Mutating an antibody Fv against a BRCT domain-containing protein

Target, a BRCT domain-containing protein from Anaeramoeba flamelloides: MFTGQIVVLSKDLSEYKEWVKSQGAEVKIRLSKNTDYFILTVKAAEGLISRIETAKKNKTKVVVDDFIKECKETNTLADFRDFEIEIEEVEESETDSEPETTERGRTNTTEPDKSRKQTKK

Starting Fv: VH: QVKLQQSGAEFVKAGASVKLSCKTSGYRPTHYYVHWVKQSPGQGLEWIGEIRLYNGNTNYNQKFKGKATLTVDKSSSTAYMHLNSLTSEDSAVYYCTSYYIRSDSWGQGTTVTVSS VL: DIELTQSPLSLPVSLGDQASISCTSSQSLLNSFGVLDLHWYLQKPGQSPKLLIYTASNRASGVPDRFSGSGSGTDFTLKISRVEAADLGIYFCSQRLQLPLTFGGGTKLEIK

Here is the predicted structure of the unmutated complex.
């Protein structure tokens, strides 16, 4: 199912590590330009926004944990596009006095501080 | 952007049941929980439970076990909440809500009025 | 269950004033990813709640910069630097660290 694929799991998905390996994947701890899948929970994703954005630029398939659950339950490769994590750009708040409409509202290299991680459940 | 559209107001007699709906759109619903929240008049918010649209898995607040049953129709991306054995204490506004990275969405609310 | 206690329950202000609202958690809201799982909502009259601040200090999309959140562990503060009429309503804090999800009792921001 994942033959020849390089997979990174968020740390709260460690229970899937052996199953993913059994499907032919190479499981890595760190993201790289060679990473094919970055699989994470919504909780983990809220703390990793900058890494997610970088991974998407590198053509990594960044997917929510339901992707791996579906693959395992059906014993088939799910369509990753149904599970792709999407990060909405934060629209700048309008200020009282300045119309600011620049296309560079934030840098993609800013490491968000300690407040980026969040749990859903 | 996820949008949540709730069913209309319910006016029912004590002892009856109601089924509220929450239609989701804007994202692929298979990776979201839909949460249900009760707001009594002049009161705070109480979390009733959640349902995963992808597989129908639920978690309930213990206070609402036996009162509320959450279901989903995956094909229409619609979550439902069934409230049974209604009393005046169940008269409230019921919200569905879904949150995701950096955002969340709330339905407009469904008012349930239980008469004796 | 994680209990959230808000103060004050009612906060009368004049337009242009600074407002400060407190939320205290019965236990730490720091999750295993280093994120404070405390969120702030505003419910305007006749409307559903809307997210203002996620993860203690980050403004949601479209939220004016006069809103700011801060806190650590168990003690959290929402500040409004210059209250406008559009800011009136009931403010709730909420935690998503563990089930059941819980909310603070609310703080009504109203004109003196």
């Amino acid at each position: 199912m994942f033959t020849g694929q390089i997979v990174v799991l968020s740390k709260d998905l460690s229970e899937y590590k052996e199953w993913v390996k059994s499907q032919g994947a190479e499981v890595k701890i760190r993201l790289s330009k060679n990473t094919d899948y970055f699989i994470l929970t919504v909780k983990a994703a809220e703390g990793l926004i900058s890494r997610i954005e970088t991974a998407k630029k590198n053509k990594t398939k960044v997917v929510v944990d339901d992707f791996i659950k579906e693959c395992k339950e059906t014993n088939t490769l799910a369509d990753f596009r149904d599970f792709e994590i999407e990060i909405e750009e934060v629209e700048e708040s309008e200020t009282d006095s300045e119309p600011e409409t620049t296309e560079r509202g934030r840098t993609n290299t800013t490491e968000p501080d300690k407040s980026r991680k969040q749990t859903k459940k | 952007q996820v949008k949540l559209q709730q069913s209309g107001a319910e006016f029912v007699k004590a002892g009856a049941s109601v089924k509220l709906s929450c239609k989701t759109s804007g994202y692929r619903p298979t990776h979201y929980y839909v949460h249900w929240v009760k707001q009594s008049p002049g009161q705070g918010l109480e979390w009733i439970g959640e349902i995963r649209l992808y597989n129908g898995n639920t978690n309930y607040n213990q206070k609402f076990k036996g009162k509320a049953t959450l279901t989903v129709d995956k094909s229409s991306s619609t979550a439902y909440m069934h409230l049974n054995s209604l009393t005046s204490e169940d008269s409230a506004v019921y919200y569905c809500t879904s949150y995701y990275i950096r955002s969340d969405s709330w339905g407009q609310g469904t008012t349930v009025t239980v008469s004796s | 269950d994680i209990e959230l206690t808000q103060s004050p329950l009612s906060l009368p202000v004049s337009l242009g004033d600074q407002a400060s609202i407190s939320c205290t958690s019965s236990q730490s809201l720091l999750n295993s990813f280093g994120v404070l799982d405390l969120h702030w909502y505003l419910q305007k009259p006749g409307q559903s709640p809307k997210l203002l601040i996620y993860t203690a200090s980050n403004r949601a999309s479209g939220v004016p910069d006069r809103f700011s959140g801060s806190g650590s562990g168990t003690d959290f503060t929402l500040k409004i630097s210059r209250v406008e009429a559009a800011d009136l309503g009931i403010y709730f804090c909420s935690q998503r660290l563990q089930l059941p999800l819980t909310f603070g009792g609310g703080t009504k921001l109203e004109i003196k």

The site comprised the target's S10–D12 loop, helical residues at V42–I49, D66, E70 and R81–F83, and an acidic loop running on from E84. Numbering is sequential along each chain; binder residues carry VH or VL, and target residues have no prefix. Nothing was measured in a lab, so every structure and outcome here is a computed prediction.

The first variant was VH Y99H + VL F33Y + VL G34L + VL V35A. VL F33 lay against K11, D12 and A44, VL V35 grazed G47, and the other two had no steady contact. The variant was predicted to bind less strongly than the start, which remained the working design. No reliable pose emerged to show which mutation mattered.

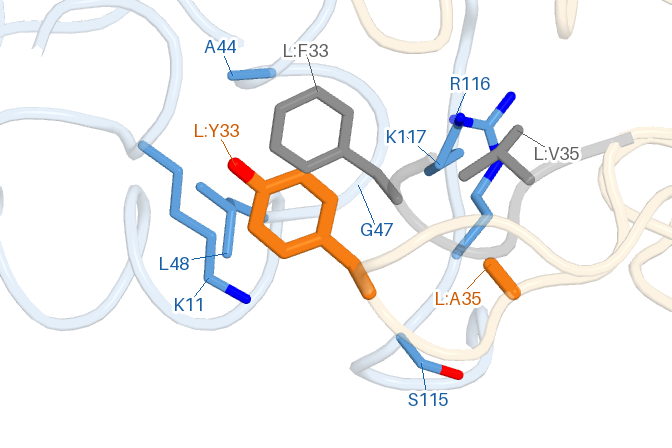
VL F33Y and VL V35A near K11, A44 and G47, with old side chains gray, new ones orange and target residues blue. Dashes in these pictures mark polar contacts in a single prediction; some don't hold up in repeat predictions, and the text doesn't count them.

In VH Y54H + VH D104A, the tyrosine had hydrogen-bonded to E70 and rested on F83, while the aspartate had no lasting contact. Predicted binding improved, and this became the working design. VH H54 hydrogen-bonded to D66, and the pose shifted to give VH Y100, I101 and R102 new contacts with E88. Histidine may suit this acidic patch, or losing a negative charge may have helped near so acidic a target.

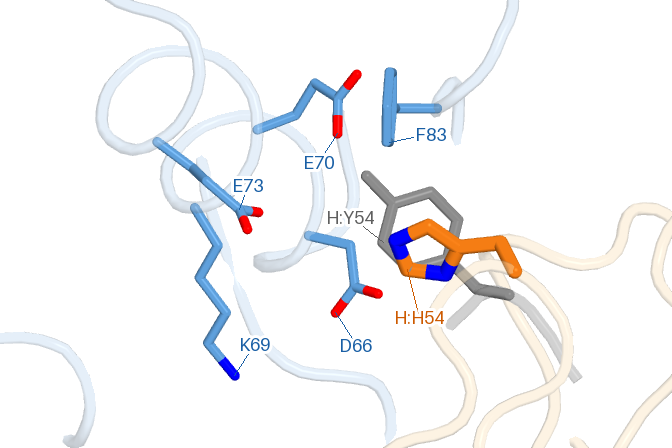
VH Y54H with D66, E70 and F83.

VH Y100I + VL F33S replaced two aromatic rings, the first packed against V42 and E88, the second against S10–D12 and A44. The variant was expected to show far weaker binding than the working design and was dropped. Its pose was uncertain, but smaller side chains plausibly could not cover the same surfaces.

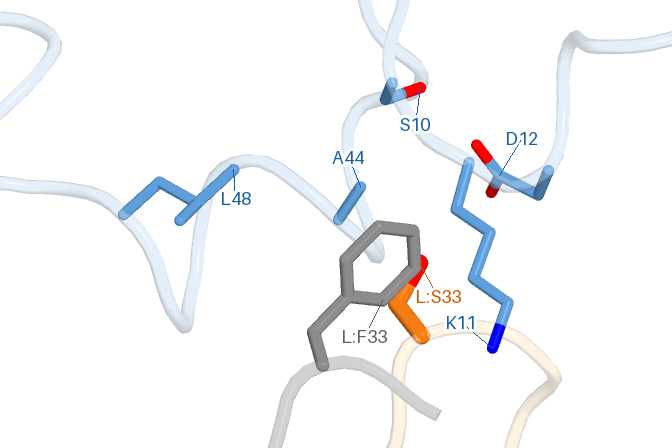
VL F33S with S10, K11, D12 and A44.

Next came VH I101L + VL S61R. VH I101 touched A45, E46, I49 and I87, with a backbone hydrogen bond to E88; VL S61 touched V90 and hydrogen-bonded to the E91 backbone. This variant was predicted to bind less strongly and was set aside. The leucine lost I87 and E88, and the arginine kept E91 but left V90. Neighboring VH residues also lost contacts with E88, suggesting a looser hold on the acidic loop.

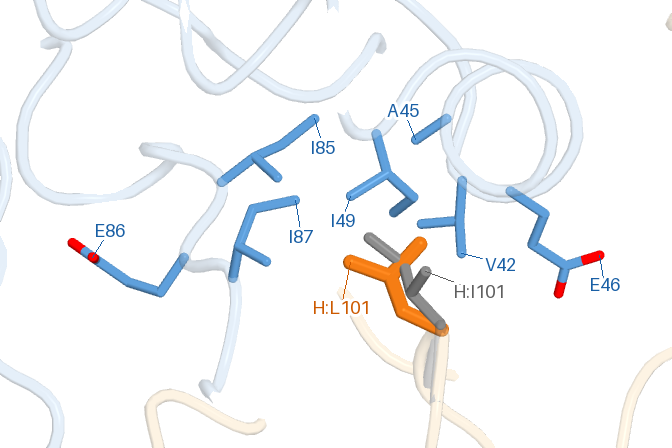
VH I101L with A45, E46, I49 and I87, the old binder laid onto the new pose.

VH I101L + VL F33Y paired the same change at the helix with a hydroxyl on the ring beside S10–D12 and A44. Relative to the working design, modelled binding deteriorated sharply, and neither was kept. VH L101 lost I49 and E88. VL Y33 hydrogen-bonded to the K11 backbone and reached L48, but gave up packing on S10–D12. The new bond, and a salt bridge from VH R102 to E53, apparently did not repay the lost fit.

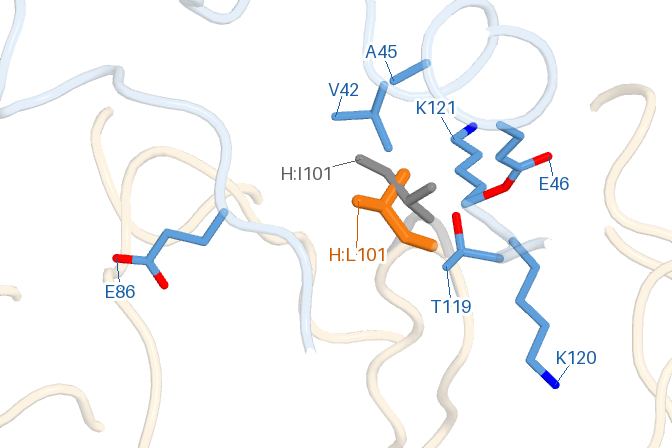
VH I101L with V42, A45, E46 and E86.

In VH T30K + VL R59V, the threonine had hydrogen-bonded to the D82 backbone and packed against F83, while the arginine only brushed V90. Weaker binding was predicted, so the working design stood. VH K30 scarcely reached D82, VL V59 made no steady contact, and VH R28 and H31 lost their bonds to the E84 backbone. A long lysine may be a poor substitute for a short hydroxyl here, even beside acidic residues.

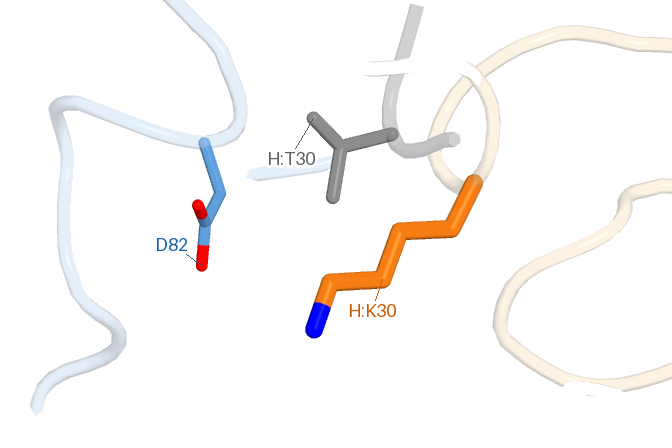
VH T30K with D82, the old binder laid onto the new pose.

VH R52H + VL S57M changed an arginine salt-bridged to D66 and a serine with no stable contact. The variant was predicted to bind more strongly, and it became the working design. VH H52 packed against D66, VL M57 stayed clear of the target, and VH R28 lost its salt bridge to E86. These contacts do not explain the gain, though they suggest both salt bridges were dispensable.

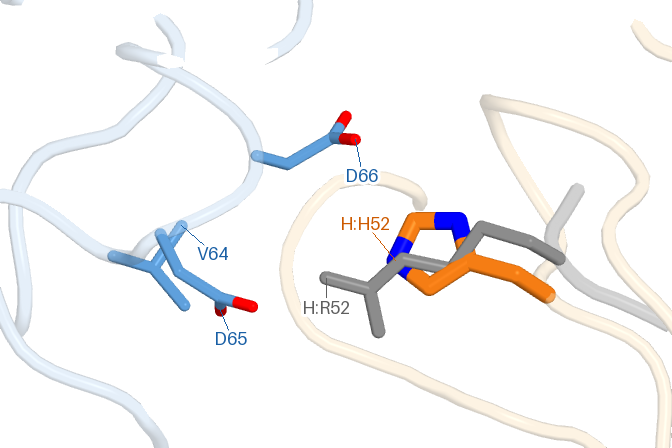
VH R52H with V64, D65 and D66.

VH R28Y + VH R102Y came next. VH R28 hydrogen-bonded to the backbone of R81 and E84, while VH R102 lay along I49, I87 and V90 and hydrogen-bonded to E88. Computed binding fell steeply, and the variant was discarded. It had no dependable pose. Tyrosine lacks arginine's charge and flexibility, either of which could matter along an acidic loop.

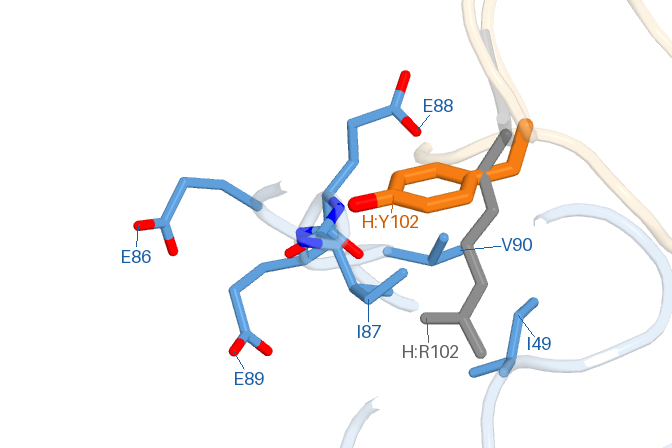
VH R102Y with I49, I87, E88 and V90, the variant laid onto the earlier design's pose.

VH N55L + VL S61P altered two hydrogen-bonding residues, the asparagine paired with D66 and the serine with the E91 backbone. The variant was expected to bind far more weakly and was not kept. The leucine had no steady contact, the proline only grazed E88, and VH Y100 and R102 lost contacts with E88. Neither new side chain can donate a hydrogen bond, a likely reason for the loss.

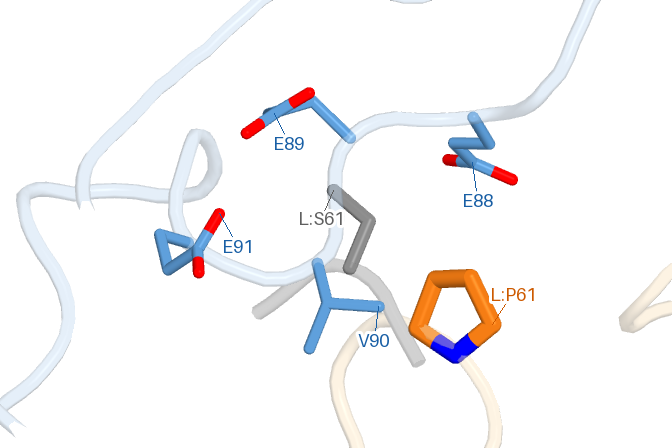
VL S61P with E88, V90 and E91.

In VL S32D + VL F33Y, the serine's backbone had bonded to K11, and the phenylalanine had covered S10–D12 and A44. The variant was predicted to bind much less strongly, leaving the working design unchanged. VL D32 barely met K11, and VL Y33 again bonded to the K11 backbone and reached L48 while losing S10 and D12. The shifted pose also cost VH R28 its backbone partners, so a local change may have unseated the far side.

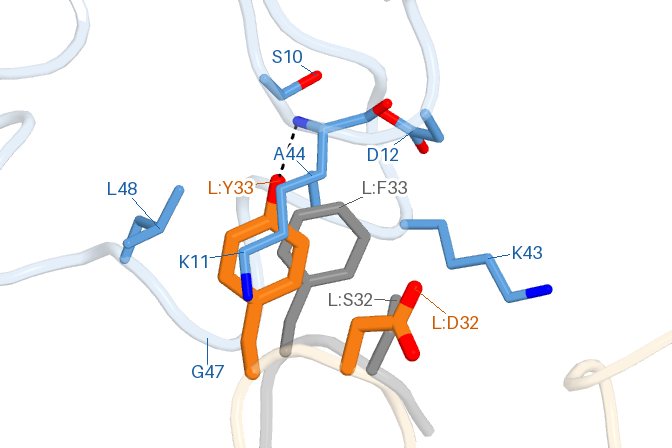
VL S32D and VL F33Y with S10, K11, D12, A44 and L48.

VH R28Q + VH T30L + VH Y100L + VL L97Y changed residues that touched, respectively, R81 and E84; D82 and F83; V42, E86 and E88; and, faintly, K43. Predicted binding declined, and the variant was dropped. VL Y97 gained a backbone bond to K43, but VH Q28 lost contact, VH L30 kept only packing on D82, and VH L100 kept only E88. The lost hydrogen bonds to the target's backbone probably outweighed the gain.

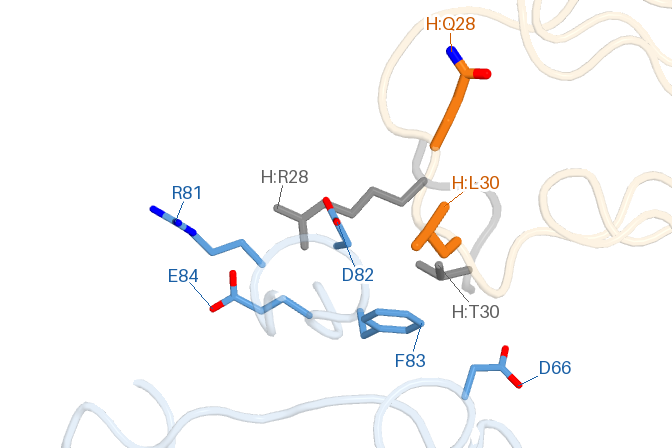
VH R28Q and VH T30L with R81, D82, F83 and E84.

VL S32I + VL N58R replaced the serine at K11 and an asparagine with no persistent contact. The variant was expected to show weaker binding and was not carried forward. Yet VL I32 kept the backbone bond, VL R58 formed a salt bridge with D113, and VH R28 regained E86. The contacts leave this result unexplained.

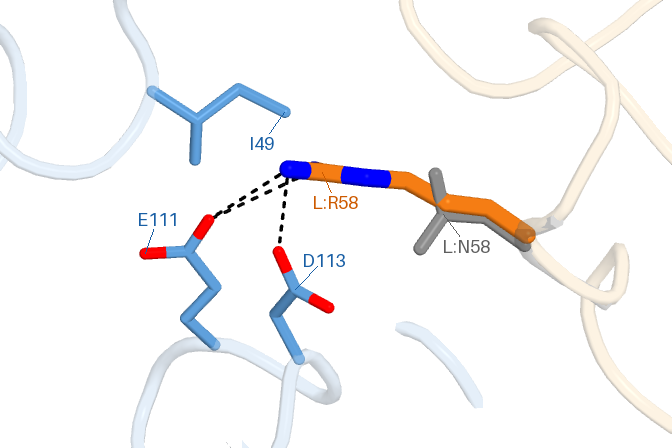
VL N58R with I49, E111 and D113.

VH P29R + VH Y32A + VH Y33F + VL L99T changed four residues, none in steady contact with the target. The variant was predicted to bind more strongly and became the working design. VH R29 formed salt bridges with D66 and E70 and packed against D82 and F83. VH A32 brushed D66, and the other two remained out of contact. As the pose shifted, VH R102 gained a backbone bond to E46, while VH R28 lost R81, VH Y100 lost E88 and VH I101 lost I49. The new arginine is the likeliest contributor, although it was never tested alone.

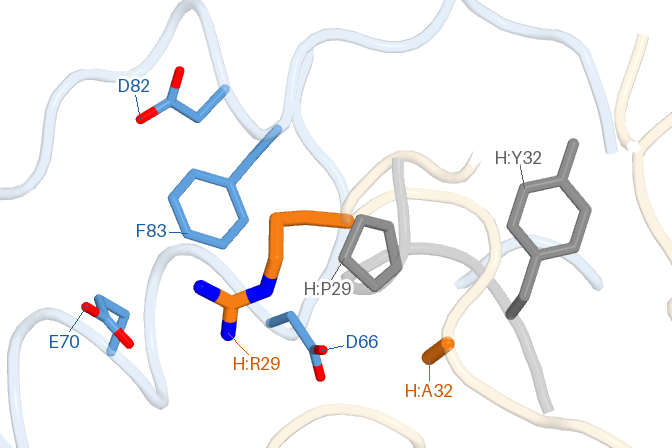
VH P29R and VH Y32A with D66, E70, D82 and F83, the old binder laid onto the new pose.

In VH H31E + VH I101W, the histidine had no steady contact by this stage, and the isoleucine sat against A45 and E46. Modelled binding deteriorated greatly, and the working design stood. No trustworthy pose was found. Tryptophan may be too bulky against the helix, and glutamate may be repelled by the acidic surface.

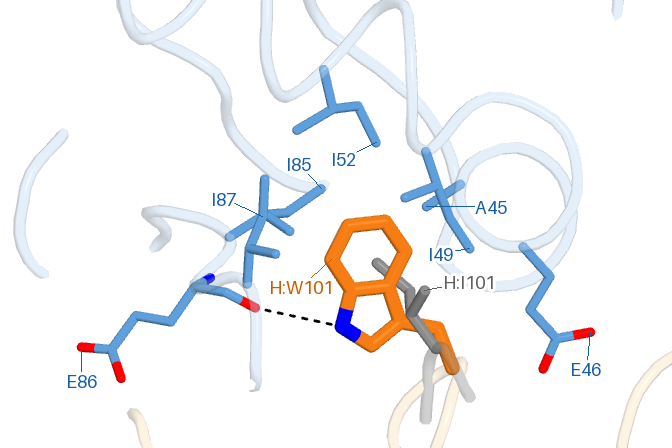
VH I101W with A45, E46, I49 and I87.

The best design therefore carried VH P29R + Y32A + Y33F + R52H + Y54H + D104A and VL S57M + L99T. It had a confidently modelled interface and was predicted to bind far better than the start.

Final Fv: VH: QVKLQQSGAEFVKAGASVKLSCKTSGYRRTHAFVHWVKQSPGQGLEWIGEIHLHNGNTNYNQKFKGKATLTVDKSSSTAYMHLNSLTSEDSAVYYCTSYYIRSASWGQGTTVTVSS VL: DIELTQSPLSLPVSLGDQASISCTSSQSLLNSFGVLDLHWYLQKPGQSPKLLIYTAMNRASGVPDRFSGSGSGTDFTLKISRVEAADLGIYFCSQRLQTPLTFGGGTKLEIK

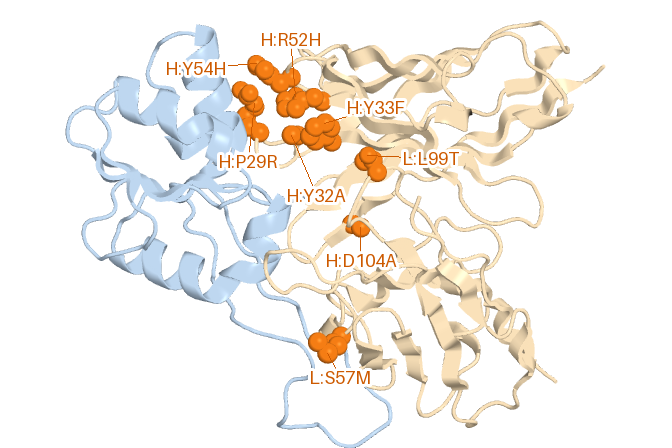
The whole final complex, target pale blue and binder pale orange, with side chains that differ from the start as orange spheres.

Because mutations always came in groups, preferences at single positions remain inferences. At D66 and E70, the predictions favored an arginine at VH 29 that bridged both acids, with histidines at VH 52 and 54, which in the final model hydrogen-bonded to D66 and E70 respectively. Along R81–E91, they favored keeping hydrogen-bond donors: arginine at VH 28 and 102, tyrosine at VH 100, and the small hydroxyls of VH T30 and VL S61. Against the A45–E46 helix they favored isoleucine at VH 101, and between S10–D12 and A44, phenylalanine at VL 33 beside serine at VL 32.

The predictions argued against leucine or tryptophan at VH 101, tyrosine or serine at VL 33, new acidic side chains, and giving up hydrogen bonds to the target's backbone in exchange for bulk. Extra salt bridges alone did not ensure better predicted binding.